# Shaping a minibinder against a Comamonas DUF3626 protein

The target is a DUF3626 domain-containing protein from Comamonas, possibly a single domain of it: MLTNAQQQALQAVQSRGGPVRELAPAPASIHVHFHPDWTAQDQPLLALLCQQGRYQSQFESGSSNGSYSPHPQGERWQWENQWFAGAYNQAAPAERPVYGAVDLEPLGYPSHQGYGAAPRFGSAYLQLHSSATARSSFCDPDSYWQPRHVGLWQQMDWQQLQCLQLADPLDHYVEAQVHGGLLLARDVAALWLDPCYRDTPLAQTAQNSGWPLRFHPGYRLQENQLAQASQYRGAEVAEVLAHMLQLAPGGLTPADLGQAQACHRYPAPLLKKAWHCIAHLGRHCVGEPHHR

The starting design is an 88-residue minibinder: MKKYKFTIKIIEGASEEQKESIKEAVEIFNEYYPGIRSINSFLEFVYDYVENEAKKKGKKLPPGMIEEVEYESDEEKDEIVVEIFFKK

Predicted starting complex, target first:
């Protein structure tokens, strides 16, 4: 059941969006990306999620994978105050939305080919039931770009997406704001992990929590991709990647970044950009099964 | 009901502008997240705040990797003192 603030926020977006479209497609899943082994509140984030049974808003955790500051009185707080027409101004941080992205593949778009809707924000993702889509609002492209293509599911033009015109492939997603909180038992259809976590204590934690556990094709960045990484995110980021490769000569996986994060080896912004390089350059094409 | 407070001691390598941004970030984190004891959550907040403030001013973060991060907790005062050493 939505709180009064959450209902008002959806009404505000409905008023901002265009007319309801008669031929809107069936709602697609929303994916919520995260780094499962980055430490949050003294434990790996996946373990924290399983312990709490819910995904915190960025104003509860103080953490964001996006560009805006996540604290009260910061940019995201002010954006929400304006965007939802003041609906959340007096609401607790826990009432504010959780951010995700729409799975565009069922809508007919070449997206991220099984790696989730928005790999930019982490190697793992929660696949949500469509009931979460029904209580979500959307921006195309991401709110960072100050989009005009916005609304509830039935108000969006799913046949003409502006995000696909952006230069950076990691920006090719439609942002979702999930109102009404995100409860793992209620809302999560599957947890998708990188195969590098298979047979690890992290994967066992997920298995013991009772979520359907799935694995995407996996990420690995190799030394011969450092020149491309430098062009993509800059020489400083490529230097960080090269340094980590000295400790992982077979190639960098998401687990290598998790270890670097736990050790405080690099400033968070650099580590996030290192992840962008792995997410963009370190994929395997989905097609024929790969031999191990 | 105990609340934790983070304090940063900056030893060397940080500009005066960076020190100002870090001080602001610490004050905000302590005001809004006093129940969080995680060093990683604290450091992520601080670095993201500093990068965002630099971007607003059309500036870049200085190049370099943190040489090391040291911290200690004072359980009697519910305080965590973090020392950050920047590469020059």
């Amino acid at each position: 059941m939505l709180t009064n603030a959450q209902q008002q926020a959806l009404q505000a977006v409905q008023s901002r969006g265009g007319p309801v479209r008669e031929l809107a497609p069936a709602p697609a899943s929303i994916h919520v990306h995260f780094h499962p082994d980055w430490t949050a509140q003294d434990q790996p984030l996946l373990a924290l999620l399983c312990q709490q049974g819910r995904y915190q808003s960025q104003f509860e955790s103080g953490s964001s994978n996006g560009s805006y500051s996540p604290h009260p009185q910061g940019e995201r707080w002010q954006w929400e105050n304006q965007w939802f027409a003041g609906a959340y101004n007096q609401a607790a941080p826990a009432e504010r939305p959780v951010y995700g992205a729409v799975d565009l593949e069922p809508l007919g778009y070449p997206s991220h080919q099984g790696y989730g809707a928005a790999p930019r924000f982490g190697s793992a993702y929660l696949q949500l039931h469509s009931s979460a889509t029904a209580r979500s609002s959307f921006c195309d492209p991401d709110s960072y770009w100050q989009p005009r293509h916005v609304g509830l599911w039935q108000q969006m033009d799913w046949q003409q997406l502006q995000c696909l015109q952006l230069a950076d492939p990691l920006d090719h997603y439609v942002e979702a704001q999930v109102h009404g909180g995100l409860l793992l038992a209620r809302d999560v259809a599957a947890l998708w992990l990188d195969p590098c976590y298979r047979d690890t204590p992290l994967a066992q934690t997920a298995q013991n929590s009772g979520w359907p556990l799935r694995f995407h094709p996996g990420y690995r960045l190799q030394e011969n991709q450092l020149a491309q990484a430098s062009q993509y995110r800059g020489a400083e980021v490529a230097e960080v990647l090269a340094h980590m490769l000295q400790l992982a000569p077979g190639g960098l996986t998401p687990a290598d970044l998790g270890q670097a994060q736990a050790c405080h080896r690099y400033p968070a912004p650099l580590l996030k950009k290192a992840w962008h390089c792995i997410a963009h350059l370190g994929r395997h094409c989905v097609g024929e099964p790969h031999h191990r | 009901m105990k609340k934790y407070k983070f304090t940063i001691k900056i030893i060397e390598g940080a500009s005066e502008e960076q020190k100002e941004s870090i001080k602001e970030a610490v004050e905000i984190f302590n005001e809004y997240y006093p129940g969080i004891r995680s060093i990683n959550s604290f450091l992520e907040f601080v670095y993201d705040y500093v990068e965002n403030e630099a971007k607003k001013k059309g500036k870049k973060l200085p190049p370099g990797m943190i040489e090391e991060v040291e911290y200690e907790s004072d359980e009697e005062k519910d305080e965590i003192v973090v020392e950050i050493f920047f590469k020059k």

The target's site spans a loop at Thr39–Asp42, a stretch from Phe59 to Glu75, and a loop at His264–Pro267 leading into a helix that bears Lys272 and Lys273. Each variant is built on and compared with the incumbent, the best design so far. All structures and outcomes here are computed predictions, untested by experiment.

## 1. p.Tyr33Gln

Binder Tyr33, in a loop, hydrogen-bonds to the backbone of target Phe59 and Pro70 and packs against Phe59, Glu60, Gly62 and His71. With glutamine, predicted binding is weaker. No reliable pose emerges, perhaps because a flexible amide cannot replace the ring's broad surface.

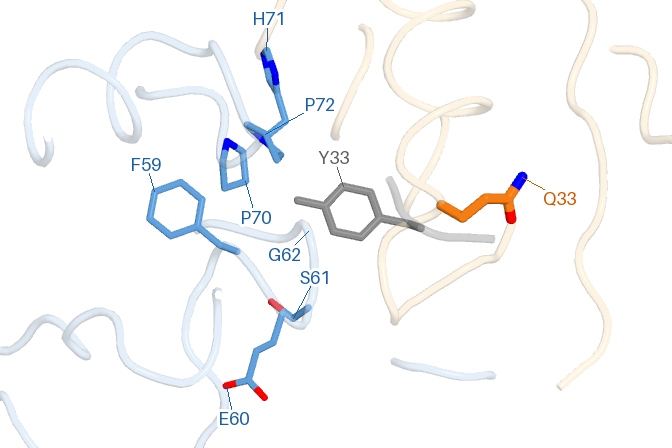
The p.Tyr33Gln change near target Phe59, Pro70 and His71, with the old side chain gray, the new one orange and target residues blue. Dashes in these pictures mark polar contacts in a single prediction; some don't hold up in repeat predictions, and the text doesn't count them.

## 2. p.Met65Phe

The binder's loop residue Met65 rests against target Tyr266. Predicted affinity decreases with phenylalanine, and the binder's placement becomes uncertain. A rigid ring may fit poorly where methionine can bend.

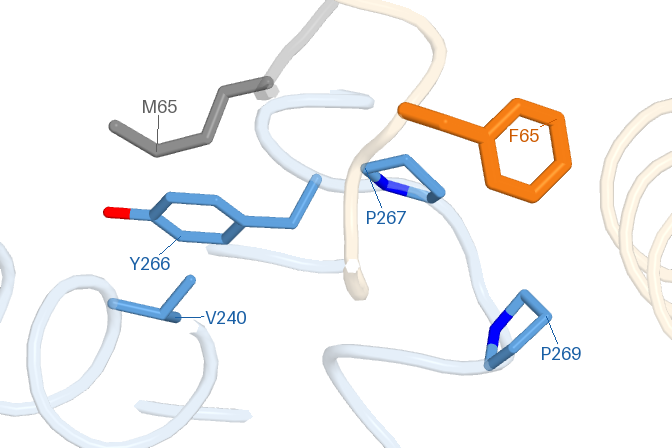
The p.Met65Phe variant laid onto the earlier pose, near target Tyr266 and Pro267.

## 3. p.Ser38Asn

Just before helix 2, binder Ser38 hydrogen-bonds to the backbone of target Gln41 and Asp42. The modelled interface deteriorates with asparagine, leaving no dependable pose. The larger amide may not suit bonds made at serine's short reach.

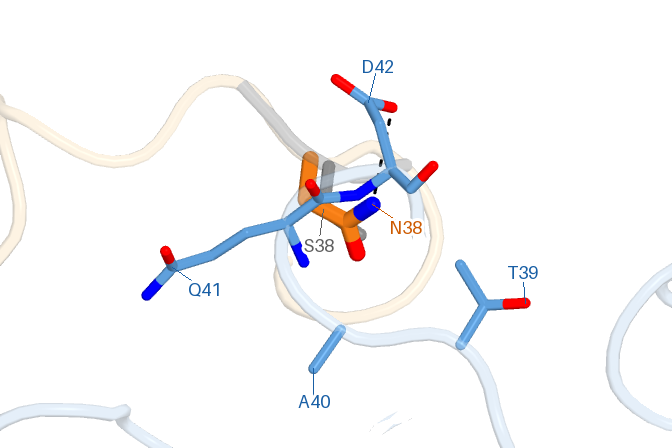
The p.Ser38Asn change beside target Gln41 and Asp42.

## 4. p.Phe45His

From binder helix 2, Phe45 lies against target Pro70 and His71. Histidine gives weaker predicted binding, without a convincing placement. Its smaller, more polar ring probably covers this patch less well.

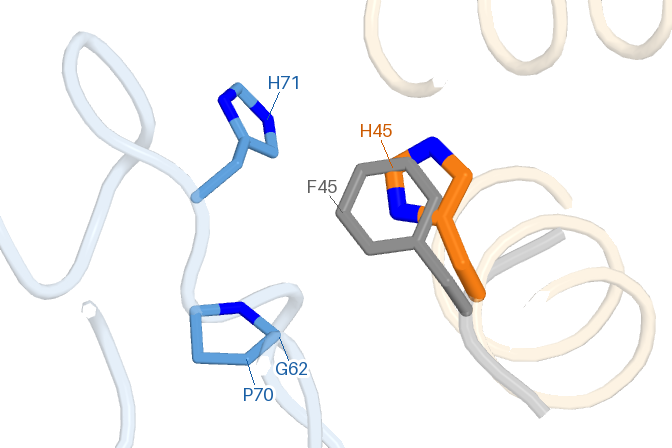
The p.Phe45His change near target Pro70 and His71.

## 5. p.Ser41Leu and p.Glu44Gln

Both positions lie in binder helix 2. Ser41 hydrogen-bonds to the backbone of target Gln41, while Glu44 bonds to target Ser63, touches Ala268 and forms a salt bridge with Lys272. Together, the changes decrease predicted affinity. The pose is unresolved, and the lost hydroxyl, the lost charge or both could be responsible.

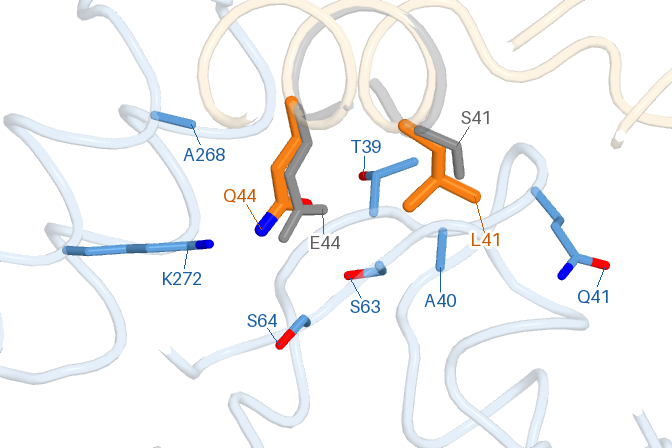
The p.Ser41Leu and p.Glu44Gln variant laid onto the earlier pose, near target Gln41, Ser63 and Lys272.

## 6. p.Ile28Ser

Ile28, in binder helix 1, packs against target His71. With serine the modelled interface deteriorates, and no trustworthy arrangement appears. A small polar group likely leaves the histidine ring short of nonpolar support.

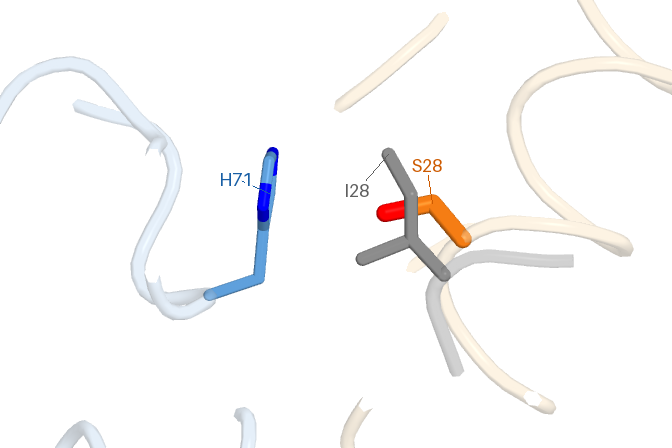
The p.Ile28Ser change beside target His71.

## 7. p.Leu43Ala

Binder Leu43 reaches from helix 2 to target His264. Predicted binding is weaker with alanine. The complex has no well-defined pose, plausibly because a methyl group cannot span the gap. The starting design remains the incumbent.

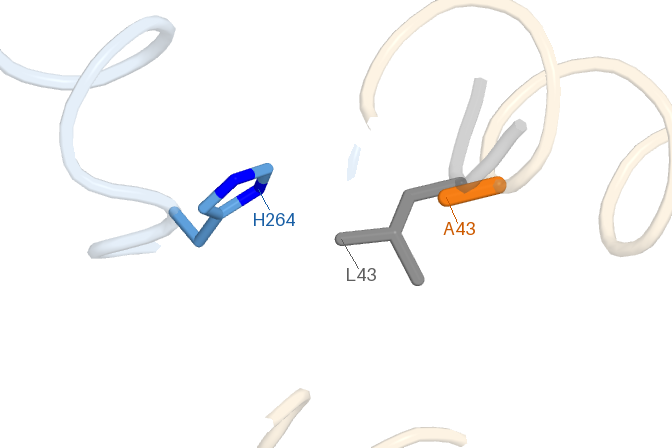
The p.Leu43Ala change beside target His264.

## 8. p.Ile66Val

Binder Ile66 sits in a loop, against target Pro267. Predicted affinity increases greatly with valine, and this variant becomes the incumbent. Val66 keeps that contact, packs on target Arg265 and makes a backbone-to-backbone hydrogen bond with it, although binder Asn52 loses its bond to target Ser69. Trimming one carbon seems to let the two loops draw closer.

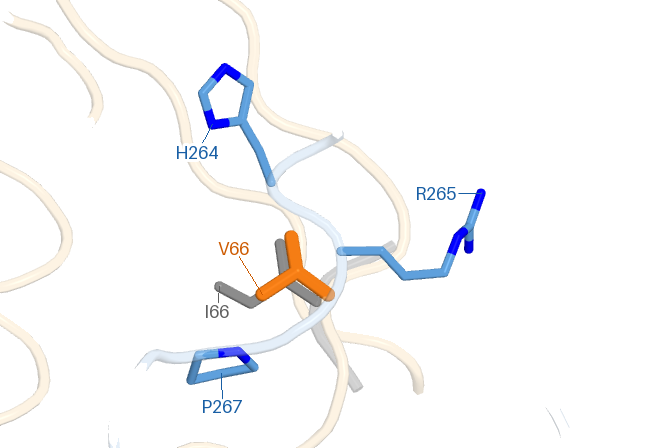
The p.Ile66Val change near target Arg265 and Pro267.

## 9. p.Val66Thr

This change puts a hydroxyl in place of one methyl of binder Val66, the residue nestled against target Arg265 and Pro267. Predicted binding is much weaker. Thr66 only grazes those residues, and the backbone bond disappears. Binder Asn40 gains contact with target His264, but binder Ile36 and Val69 lose theirs with Ser61 and His264. Since the shapes are so alike, polarity is the likely problem.

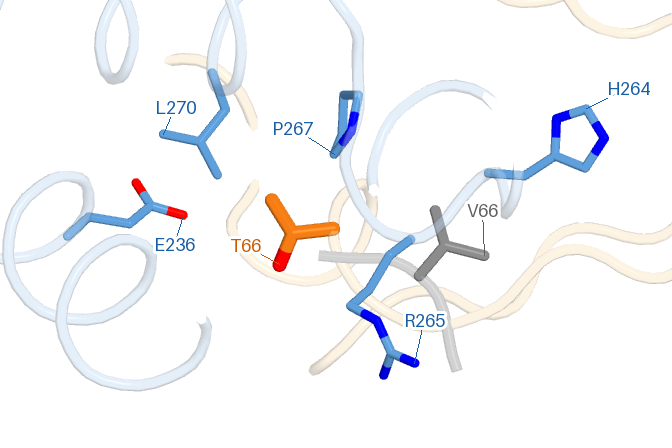
The p.Val66Thr change near target Arg265 and Pro267.

## 10. p.Tyr33Phe and p.Tyr47Leu

Binder Tyr33 bonds to the backbone of target Phe59 and Pro70, while Tyr47, in helix 2, covers target Pro267 and Pro269. The modelled interface deteriorates sharply with this pair. Phe33 lacks the hydrogen bonds but touches target Glu60, Ser61, Gly62 and His71, and Leu47 still meets both prolines. This variant alone cannot separate the two effects.

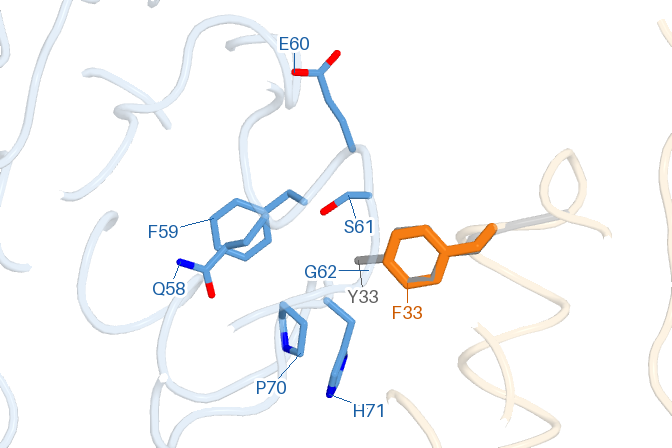
The p.Tyr33Phe part of the pair, near target Phe59–Gly62 and His71.

## 11. p.Tyr33Phe

Here binder Tyr33 gives up the hydroxyl that bonds to the target backbone, while Tyr47 stays. Predicted binding is stronger, making this the new incumbent. Phe33 packs along target Phe59–Gly62 and His71, and binder Phe45 gains contact with Gly62. The ring apparently matters more than its hydroxyl. This also implicates p.Tyr47Leu in the previous loss, perhaps because prolines pack better against an aromatic face.

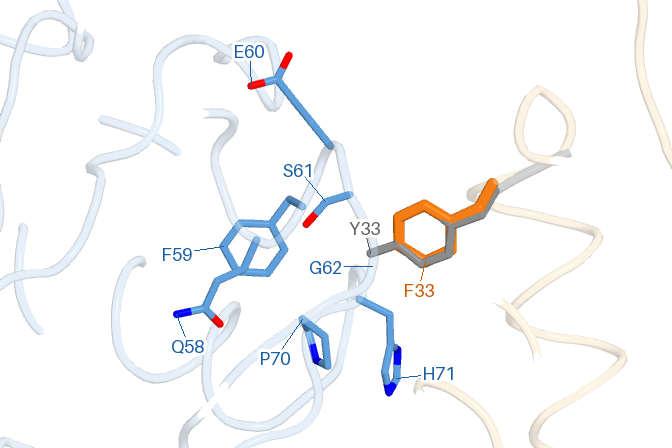
The p.Tyr33Phe change near target Phe59–Gly62 and His71.

## 12. p.Ile39Leu and p.Glu44Asp

In binder helix 2, Ile39 just brushes target Asp42 and His264, while Glu44 bonds to target Ser63 and touches Ala268. Predicted affinity decreases. Leu39 packs on His264, Asp44 bonds to target Gln261 instead of Ser63, and binder Phe45 loses its Gly62 contact. The shorter acid may shift the helix, but neither change is tested alone.

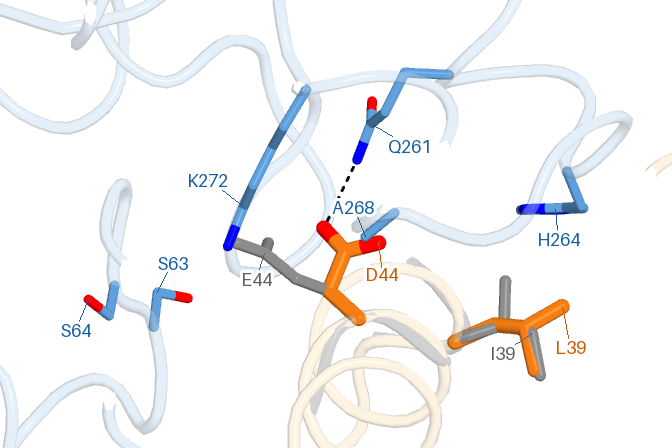
The p.Ile39Leu and p.Glu44Asp changes near target Ser63, Gln261 and His264.

## 13. p.Ser41Gln and p.Glu70Lys

Binder Ser41 bonds to the backbone of target Gln41, whereas Glu70, in binder strand 3, has no lasting target contact. The modelled interface improves, and both changes join the incumbent. The new glutamine keeps the bond, adds another to the backbone of target Ser61 and packs on Ala40, though binder Ser38 lets go of target Asp42. Glutamine's reach offers a plausible explanation, but Lys70 may contribute despite making no steady contact.

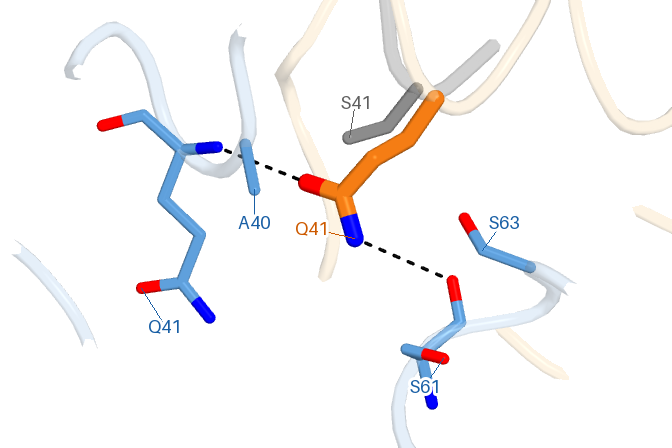
The p.Ser41Gln change near target Ala40, Gln41 and Ser61.

## 14. p.Pro63Leu

Binder Pro63, in a loop, scarcely meets target Glu236. With leucine, predicted affinity is about the same, so the incumbent stands. Leu63 packs on target Pro267, but an extra contact evidently need not bring a gain.

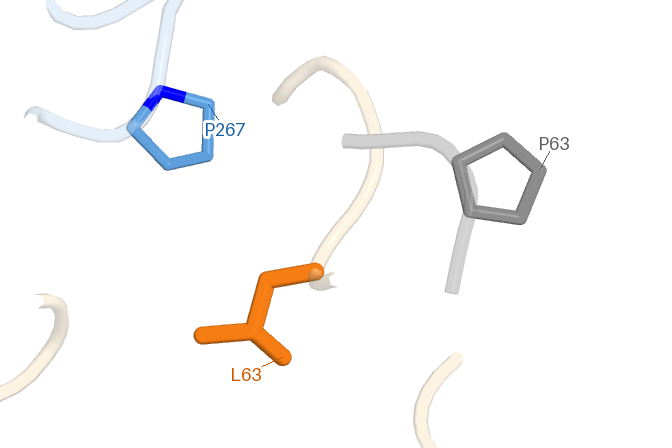
The p.Pro63Leu change near target Pro267, with the old binder laid onto the new pose.

## 15. p.Gly64Ile

In the same binder loop, Gly64 lightly touches target Pro267 and Leu270. Isoleucine makes predicted binding weaker. Ile64 packs on Pro267, but binder Met65 loses target Tyr266, and Val66 loses both its packing and its backbone bond with Arg265. The branched side chain probably distorts the loop.

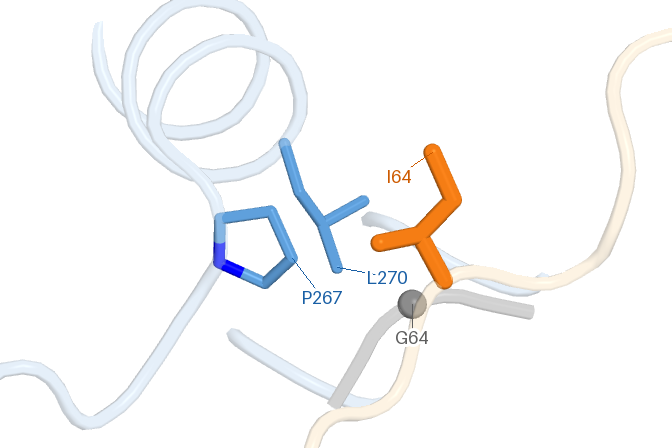
The p.Gly64Ile change near target Pro267 and Leu270.

## What this target wants

The best design is variant 13, which carries p.Tyr33Phe, p.Ser41Gln, p.Ile66Val and p.Glu70Lys: MKKYKFTIKIIEGASEEQKESIKEAVEIFNEYFPGIRSINQFLEFVYDYVENEAKKKGKKLPPGMVEEVKYESDEEKDEIVVEIFFKK

Its predicted binding is much stronger than the starting design's, and its interface is modelled with confidence.

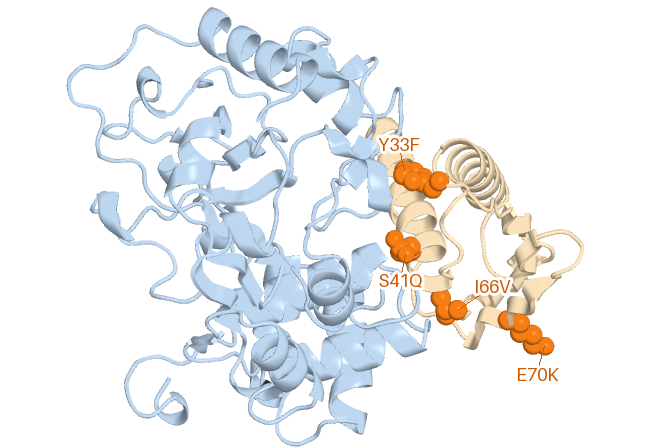
The final complex, with the target pale blue, the binder pale orange and side chains that differ from the start as orange spheres.

The predictions favor nonpolar cover over target Phe59–Gly62 and Pro70–His71, supplied by binder Ile28, Phe33 and Phe45. Along target His264–Pro269, they favor binder Leu43, an aromatic Tyr47 and a close-fitting loop of small Gly64, flexible Met65 and compact, nonpolar Val66.

The best model also uses long polar side chains: binder Gln41 reaches the target backbone, Glu44 and Asp48 pair with target Lys272, and Glu51 pairs with Lys273. Support for these is less direct, since positions 41 and 44 change only alongside others, and 48 and 51 go untested.

The predictions argue against polar replacements at binder positions 28, 33, 45 and 66, alanine at 43, leucine at 47, asparagine at 38, and added bulk at 64 or 65 that could push the loop away from target Arg265.